The target is an acylphosphatase from Negativicutes.

Target sequence: MADLVRYFGTATGRVQGVGFRMFVQQNALELGITGWVKNMDDGTVTMEVQGTQEAIDRLEEVIRQGNYFIKVQSFGLEVRDVIAMERRFDIRY

Starting minibinder sequence: QEHEEFLEELRRFLEEELKDLREMYKEVMEEIFNGEEGISDEELKQMLRQLLKQYYRIVLDVVEKLRELR

This is the structural model for those sequences.
Amino acid sequence: MADLVRYFGTATGRVQGVGFRMFVQQNALELGITGWVKNMDDGTVTMEVQGTQEAIDRLEEVIRQGNYFIKVQSFGLEVRDVIAMERRFDIRY
Amino acid sequence: QEHEEFLEELRRFLEEELKDLREMYKEVMEEIFNGEEGISDEELKQMLRQLLKQYYRIVLDVVEKLRELR
Repeated sequence: MADLVRYFGTATGRVQGVGFRMFVQQNALELGITGWVKNMDDGTVTMEVQGTQEAIDRLEEVIRQGNYFIKVQSFGLEVRDVIAMERRFDIRY
Repeated sequence: QEHEEFLEELRRFLEEELKDLREMYKEVMEEIFNGEEGISDEELKQMLRQLLKQYYRIVLDVVEKLRELR
């Protein structure tokens, strides 16, 4: 994983109260992505995701696809600096 | 201290993820008992599968967190 990139992401839509944080966490772990995901008081969900560009593209695809509880209306990514030695993907409260 | 931080993390995890599970459960029950133009059998099966997946993930994560104490 020599070519790591990091993004800050924001999801809107039916993304709280629908198991979205665990959905993101499980998919991120399967893809080797590190970072975090958090519900925001305004009803959005934010995250930081670090991994290969290919893994993050797959995660974004999965997020936009959702399921019949999870309905993402918009999802945006902004580049962030890579963090050394990050090994976990955590749900933050 | 690490023990207290772990217990607080576990408490927050359980409170938040069980809340999500309860909201999903409520939606399933609304579709079953109060849906007018009913959900298809396939859609209901998919809703139930996702509800159970959420439940099993919570259980598995608790088990893993307990192993980290050891």

All structures, and all judgments of whether a change strengthened, weakened or maintained binding, came from computation rather than measurement.

## Trial 1: Positions 12, 44 and 45

The first binder replacements were R12->F, L44->V and K45->F. R12, in the first helix, lay against the target's Y93, while the other two, in the second helix, had no steady target contact.

Together they were predicted to impair binding. None of the new residues held a contact with the target. Losing the one with Y93 may have mattered, though the other replacements could also have contributed.

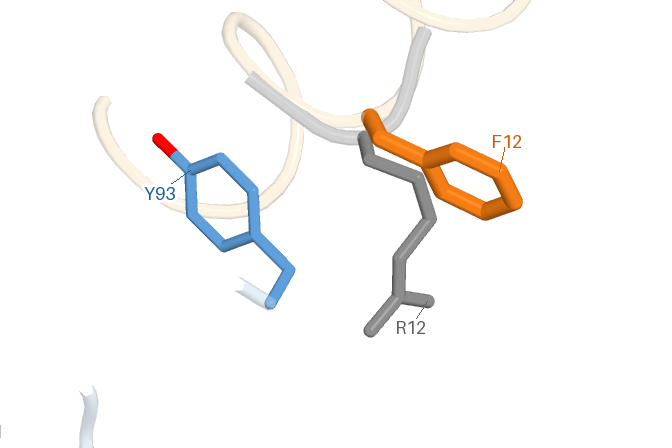
R12->F near the target's Y93, with the old side chain in gray, the new one in orange and the target in blue. Each close-up shows one of several predicted models, with close polar atoms joined by dashes; the text follows the consensus of the predictions, so the two can differ.

## Trial 2: Positions 16, 17 and 45

This trial combined E16->D, E17->K and K45->L. Both binder glutamates formed salt bridges with the target's R21 and touched its Y93, with E17 hydrogen bonding to that tyrosine and also meeting M22. K45 made no lasting contact.

Predicted affinity decreased sharply, and no reliable binding pose emerged. Aspartate has less reach than glutamate and lysine reverses the charge, so the pairing with R21 probably suffered.

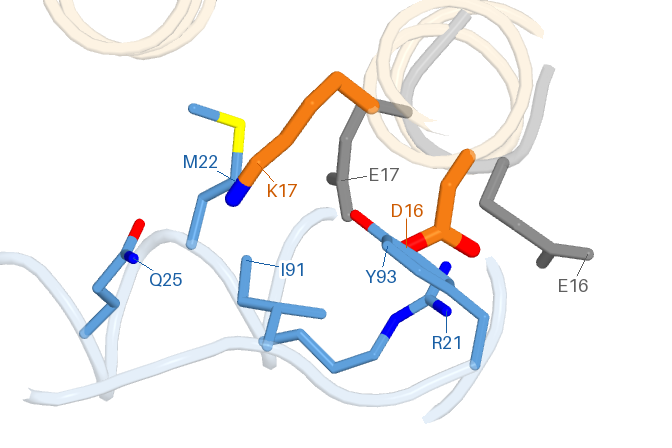
E17->K and E16->D, overlaid on the earlier design's pose, with the target's R21, M22, Q25, I91 and Y93.

## Trial 3: Positions 31, 50 and 57

Next came E31->D, Q50->N and R57->L. The binder's E31 had no steady partner, Q50 rested on the target's N67, Y68 and F69 loop, and R57 touched its M22.

The set was predicted to boost binding and became the parent sequence. D31 hydrogen bonded to Y68, and N50 bonded to the Y68 backbone while staying against N67 and F69. L57 met the target's Q26, and the binder's Q54 picked up M22. The shorter polar side chains may have suited the loop, but no replacement could be credited alone.

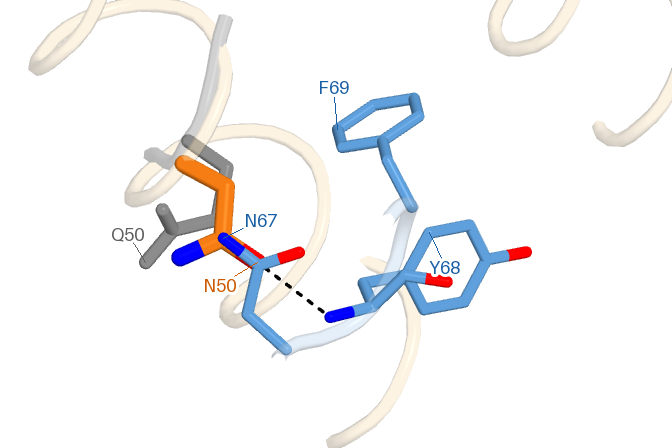
Q50->N beside the target's N67, Y68 and F69.

## Trial 4: Positions 17, 27 and 50

The parent sequence received E17->W, E27->M and N50->I. E17 and E27 formed salt bridges with the target's R21 and R14, respectively, and N50 bonded to its Y68 backbone.

This combination was expected to hurt binding badly. W17 touched the target's M22 and I91 and still bonded to Y93, M27 touched R14 and V18, and I50 stayed against N67 and F69. However, both salt bridges and the backbone bond disappeared, as did the contacts of the binder's R12 and F13. Nonpolar packing apparently could not make up for those losses.

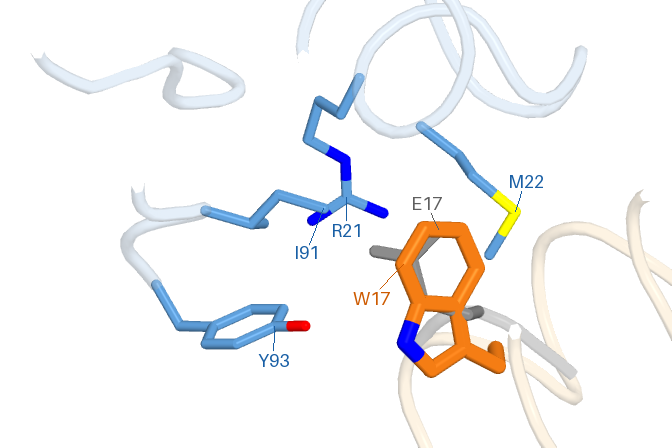
E17->W among the target's R21, M22, I91 and Y93.

## Trial 5: Positions 16, 27 and 43

Here the replacements were E16->W, E27->R and E43->W. The binder's E16 paired with the target's R21 and touched Y93, E27 paired with R14 and touched F69, and E43 only grazed Y68.

A steep decrease in predicted affinity followed, with no dependable pose. Removing two acidic partners of target arginines, and putting a positive charge near R14, was a plausible cause.

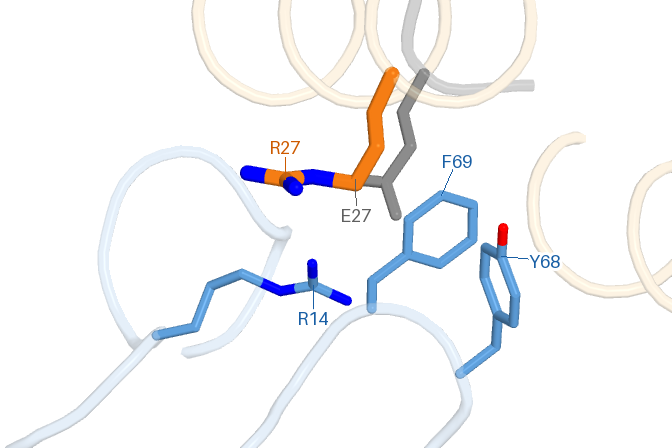
E27->R with the target's R14, Y68 and F69.

## Trial 6: Position 13

The single replacement F13->G removed a binder ring that sat against the target's M22 and Y93.

It was predicted to improve binding and was carried forward. G13 hardly reached Y93, but the binder's E17 now packed against that tyrosine. Its D61 took up contact with M22 as Q54 let go, and its E68 formed a salt bridge with the target's R88. Glycine usually destabilizes helices, but removing the ring may have let the binder settle into a better fit.

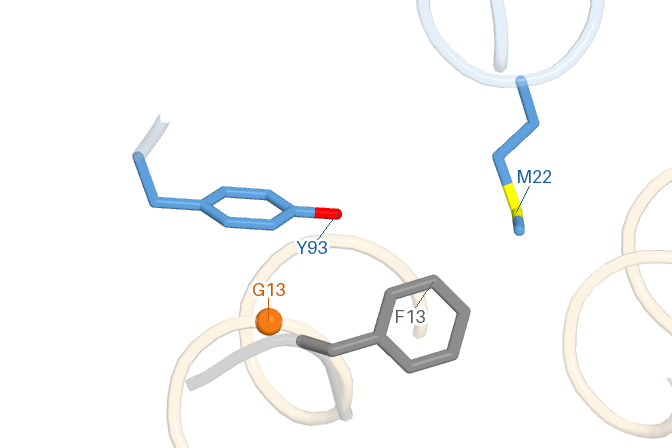
F13->G beside the target's M22 and Y93.

## Trial 7: Position 24

M24->Q changed a first-helix methionine that lay against the target's V18 and F69.

The replacement was predicted to diminish binding greatly. Q24 touched the same two residues, and the binder's L51 gained contact with F69, but its R12 lost Y93 and its D20 lost a hydrogen bond to the target's G19 backbone. A polar amide was probably a poor match for two hydrophobic neighbors.

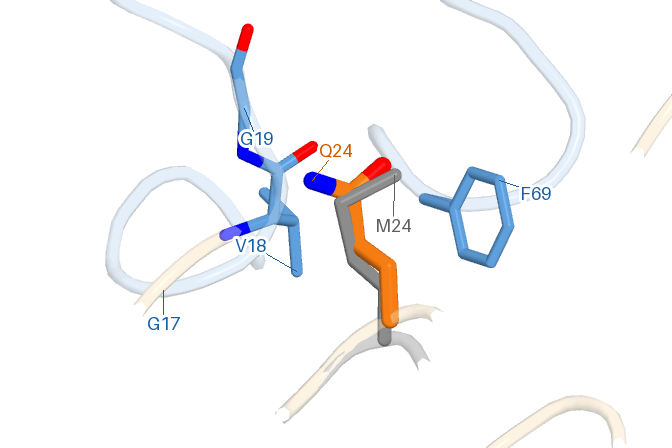
M24->Q with the target's G17, V18, G19 and F69.

## Trial 8: Positions 12 and 46

R12->K was paired with Q46->E. In the parent sequence, R12 touched the target's Y93 and hydrogen bonded to its backbone, while Q46 only brushed Y68.

Predicted affinity increased, making this the new parent sequence. K12 preserved both interactions with Y93, and E46 packed against Y68. That fuller contact might explain the gain, although the two replacements were not tested separately.

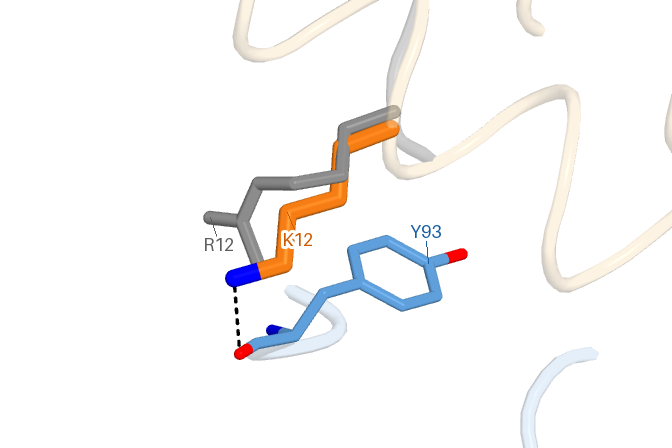
R12->K next to the target's Y93.

## Trial 9: Positions 24, 27 and 51

This trial joined M24->Q, E27->I and L51->I. All three binder residues met the target's F69, L51 only faintly. M24 also touched V18, and E27 paired with R14.

The trio was expected to hurt binding severely. All three new residues packed against F69, but the R14 salt bridge was gone. The binder's K12 also lost the target's Y93, and its E17 lost M22. Glutamine at 24 was already suspect, and the missing charge pair may have added to the cost.

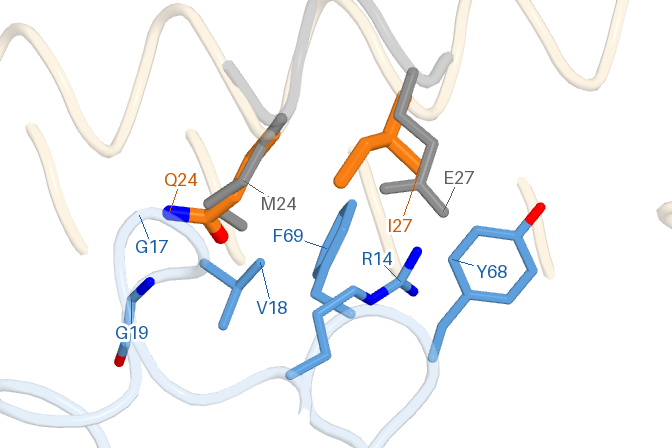
M24->Q and E27->I with the target's R14, G17, V18, G19, Y68 and F69.

## Trial 10: Positions 23 and 47

The next pair was E23->N and M47->Q. The binder's E23 skimmed the target's G17, while M47, in the second helix, rested on its Y68 and F69.

Predicted affinity fell substantially. N23 gained a hydrogen bond to the G17 backbone, but Q47 kept only Y68. The binder's E46 lost Y68, and its N50 lost both N67 and the Y68 backbone bond, suggesting a looser hold on the aromatic loop.

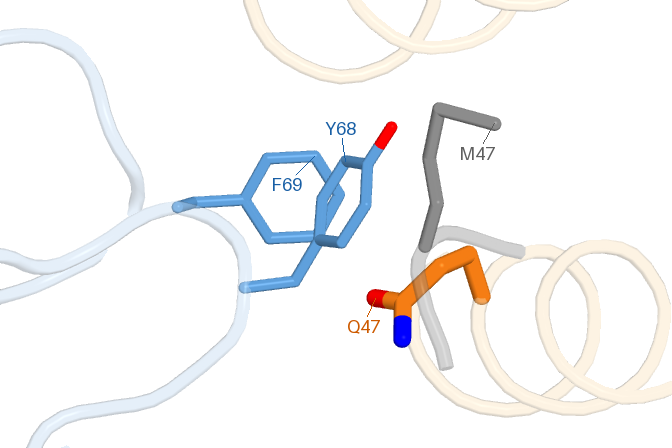
M47->Q beside the target's Y68 and F69.

## Trial 11: Positions 24 and 51

M24->Q and L51->I were tried with E27 left in place. The binder's M24 contacted the target's V18 and F69, and L51 lightly touched F69.

The pair was predicted to impair binding heavily. Both positions kept their contacts, but the binder's K12 lost the target's Y93 and its D20 lost the G19 backbone bond. The resemblance to trial 7 pointed to Q24 as the likely cause.

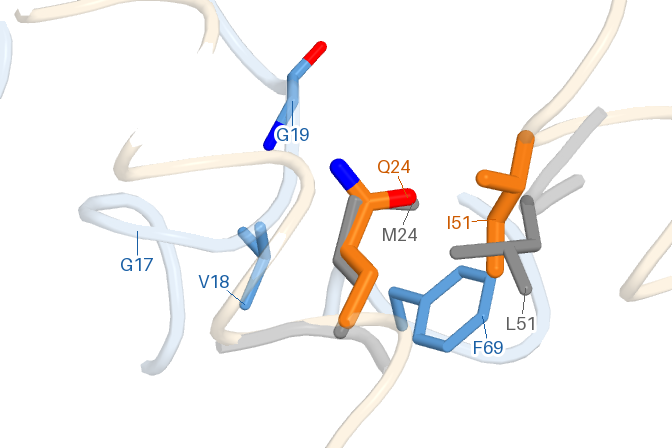
M24->Q and L51->I with the target's G17, V18, G19 and F69.

## Trial 12: Positions 46 and 50

E46->M and N50->Q changed two second-helix residues. E46 touched the target's Y68, while N50 bonded to the Y68 backbone and lay against N67 and F69.

These replacements were predicted to diminish binding. M46 still touched Y68, and Q50 kept all of asparagine's interactions while adding packing on Y68. The contacts did not explain the decline.

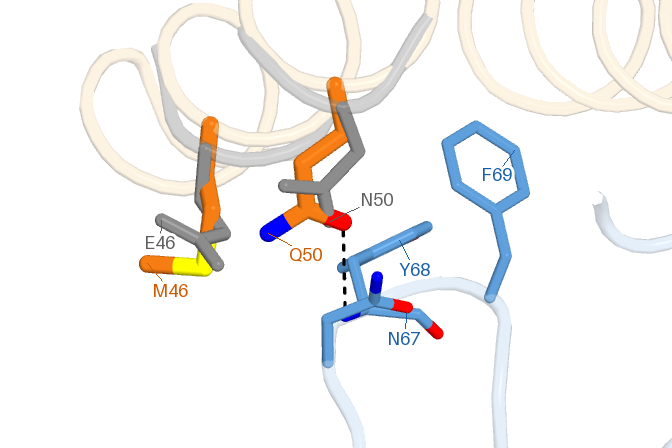
N50->Q and E46->M along the target's N67, Y68 and F69.

## Trial 13: Position 47

M47->Q was made alone, replacing the binder methionine that lay against the target's Y68 and F69.

Predicted affinity dropped steeply, and the binder had no trustworthy pose. This replacement was therefore enough to account for trial 10. The two aromatic rings seemed to need a hydrophobic partner here.

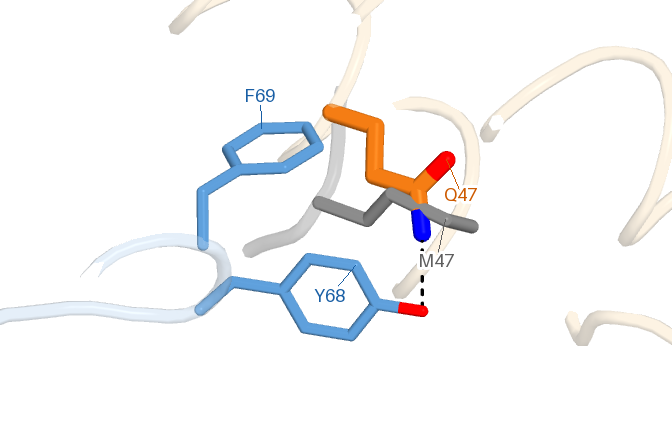
M47->Q near the target's Y68 and F69.

## Trial 14: Position 23

E23->N was also made alone, at a binder position that just reached the target's G17.

Predicted affinity stayed about the same, and the parent sequence was kept. N23 made only the same faint contact, without the hydrogen bond of trial 10. The position probably contributed little to the interface.

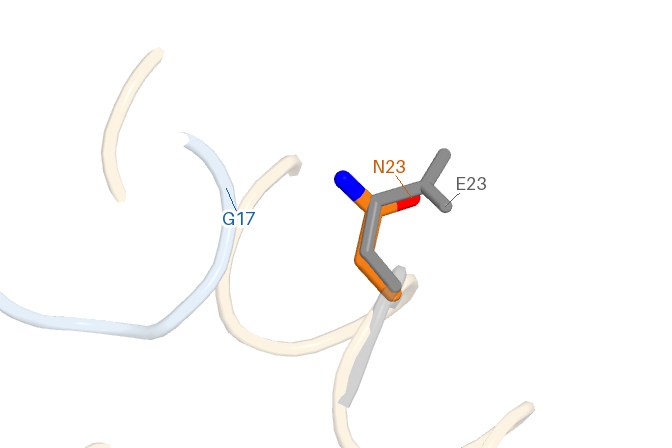
E23->N near the target's G17.

## Trial 15: Position 24

M24->Q was tested alone again, now in the parent sequence carrying K12 and E46. The methionine still sat against the target's V18 and F69.

The change was expected to hurt binding considerably. Q24 retained both neighbors, but the binder's D20 lost its packing and hydrogen bond with the target's G19, and its E27 lost F69. Although L51 gained contact with F69, glutamine again appeared to unsettle the surrounding interface.

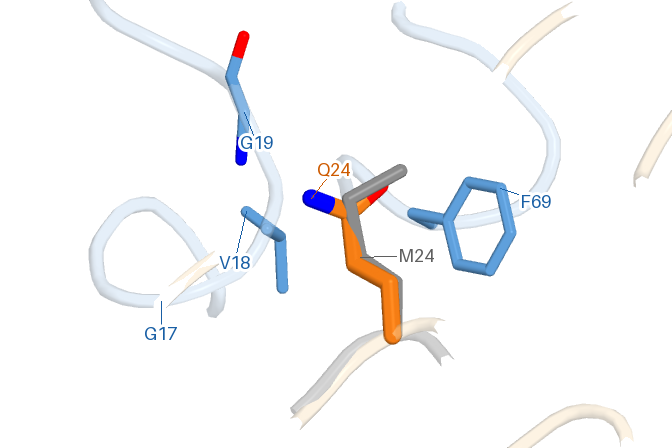
M24->Q alongside the target's G17, V18, G19 and F69.

## Trial 16: Positions 23 and 24

This trial combined E23->N with M24->I. The binder's E23 grazed the target's G17, and M24 packed against its V18 and F69.

The pair was predicted to impair binding, though less than the Q24 variants. I24 kept both contacts and N23 bonded to the G17 backbone. The binder's Q54 met the target's G19, but its K12 lost Y93. Since E23->N alone was neutral, isoleucine was the likelier cause: it is hydrophobic, but its branched shape may have fitted less well than flexible methionine.

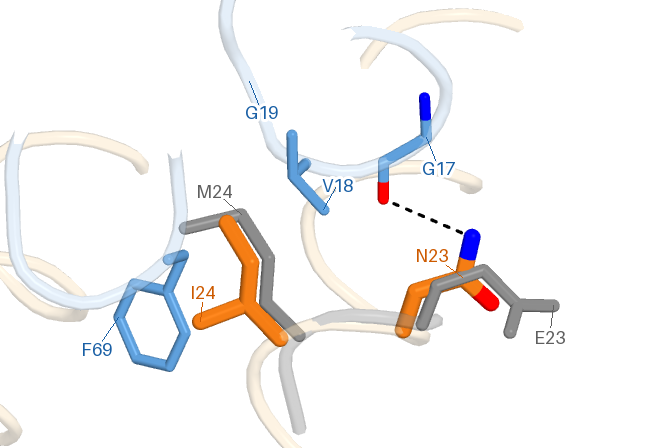
M24->I and E23->N with the target's G17, V18, G19 and F69.

## Trial 17: Positions 24, 47 and 54

M24->Q, M47->Q and Q54->H were made together. The binder's M24 touched the target's V18 and F69, M47 touched Y68 and F69, and Q54 had marginal contact with G19 and M22.

The result was a large decrease in predicted affinity. Both glutamines kept their packing, with Q24 adding a hydrogen bond to the V18 backbone and Q47 one to Y68, and H54 packed on G19 and M22. However, the binder's D20 lost G19 and its K12 lost the Y93 backbone bond. The new hydrogen bonds apparently could not substitute for two hydrophobic side chains.

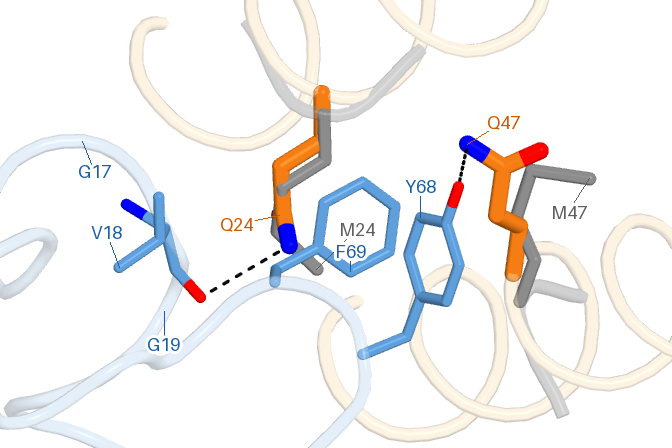
M24->Q and M47->Q with the target's G17, V18, G19, Y68 and F69.

## The final design

The best design was the parent sequence from trial 8, carrying R12->K, F13->G, E31->D, Q46->E, Q50->N and R57->L. It had a confidently modelled interface and was predicted to bind far better than the starting design.

Final sequence: QEHEEFLEELRKGLEEELKDLREMYKEVMEDIFNGEEGISDEELKEMLRNLLKQYYLIVLDVVEKLRELR

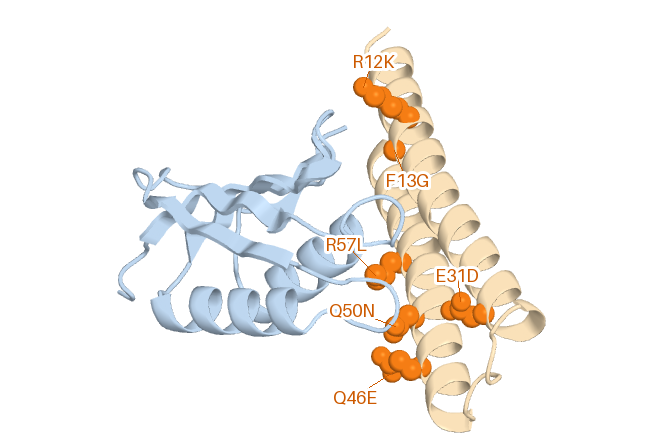
The whole final complex, with the target in pale blue, the binder in pale orange and side chains that differ from the start as orange spheres.

## What this target wants

The predictions favored methionine at binder positions 24 and 47, against the target's V18, Y68 and F69. Glutamine at either position was very costly, and isoleucine at 24 also seemed to fall short.

They also favored acidic partners for the target's arginines: binder E16, E17 and D20 for R21, E27 for R14, and E68 for R88. Every variant that replaced E16, E17 or E27 fared much worse, though always alongside other changes. D20, never varied, also bonded to the target's G19 backbone, a link that several poor variants lost.

Around the target's Y68, the favored design placed polar D31, E46 and N50. It met the target's Y93 with K12, and M22 with L57, I58 and D61, while glycine outperformed phenylalanine at binder position 13. On this evidence, a binder should avoid a bulky ring at 13, polar replacements for the two methionines, and trading salt bridges for nonpolar contact.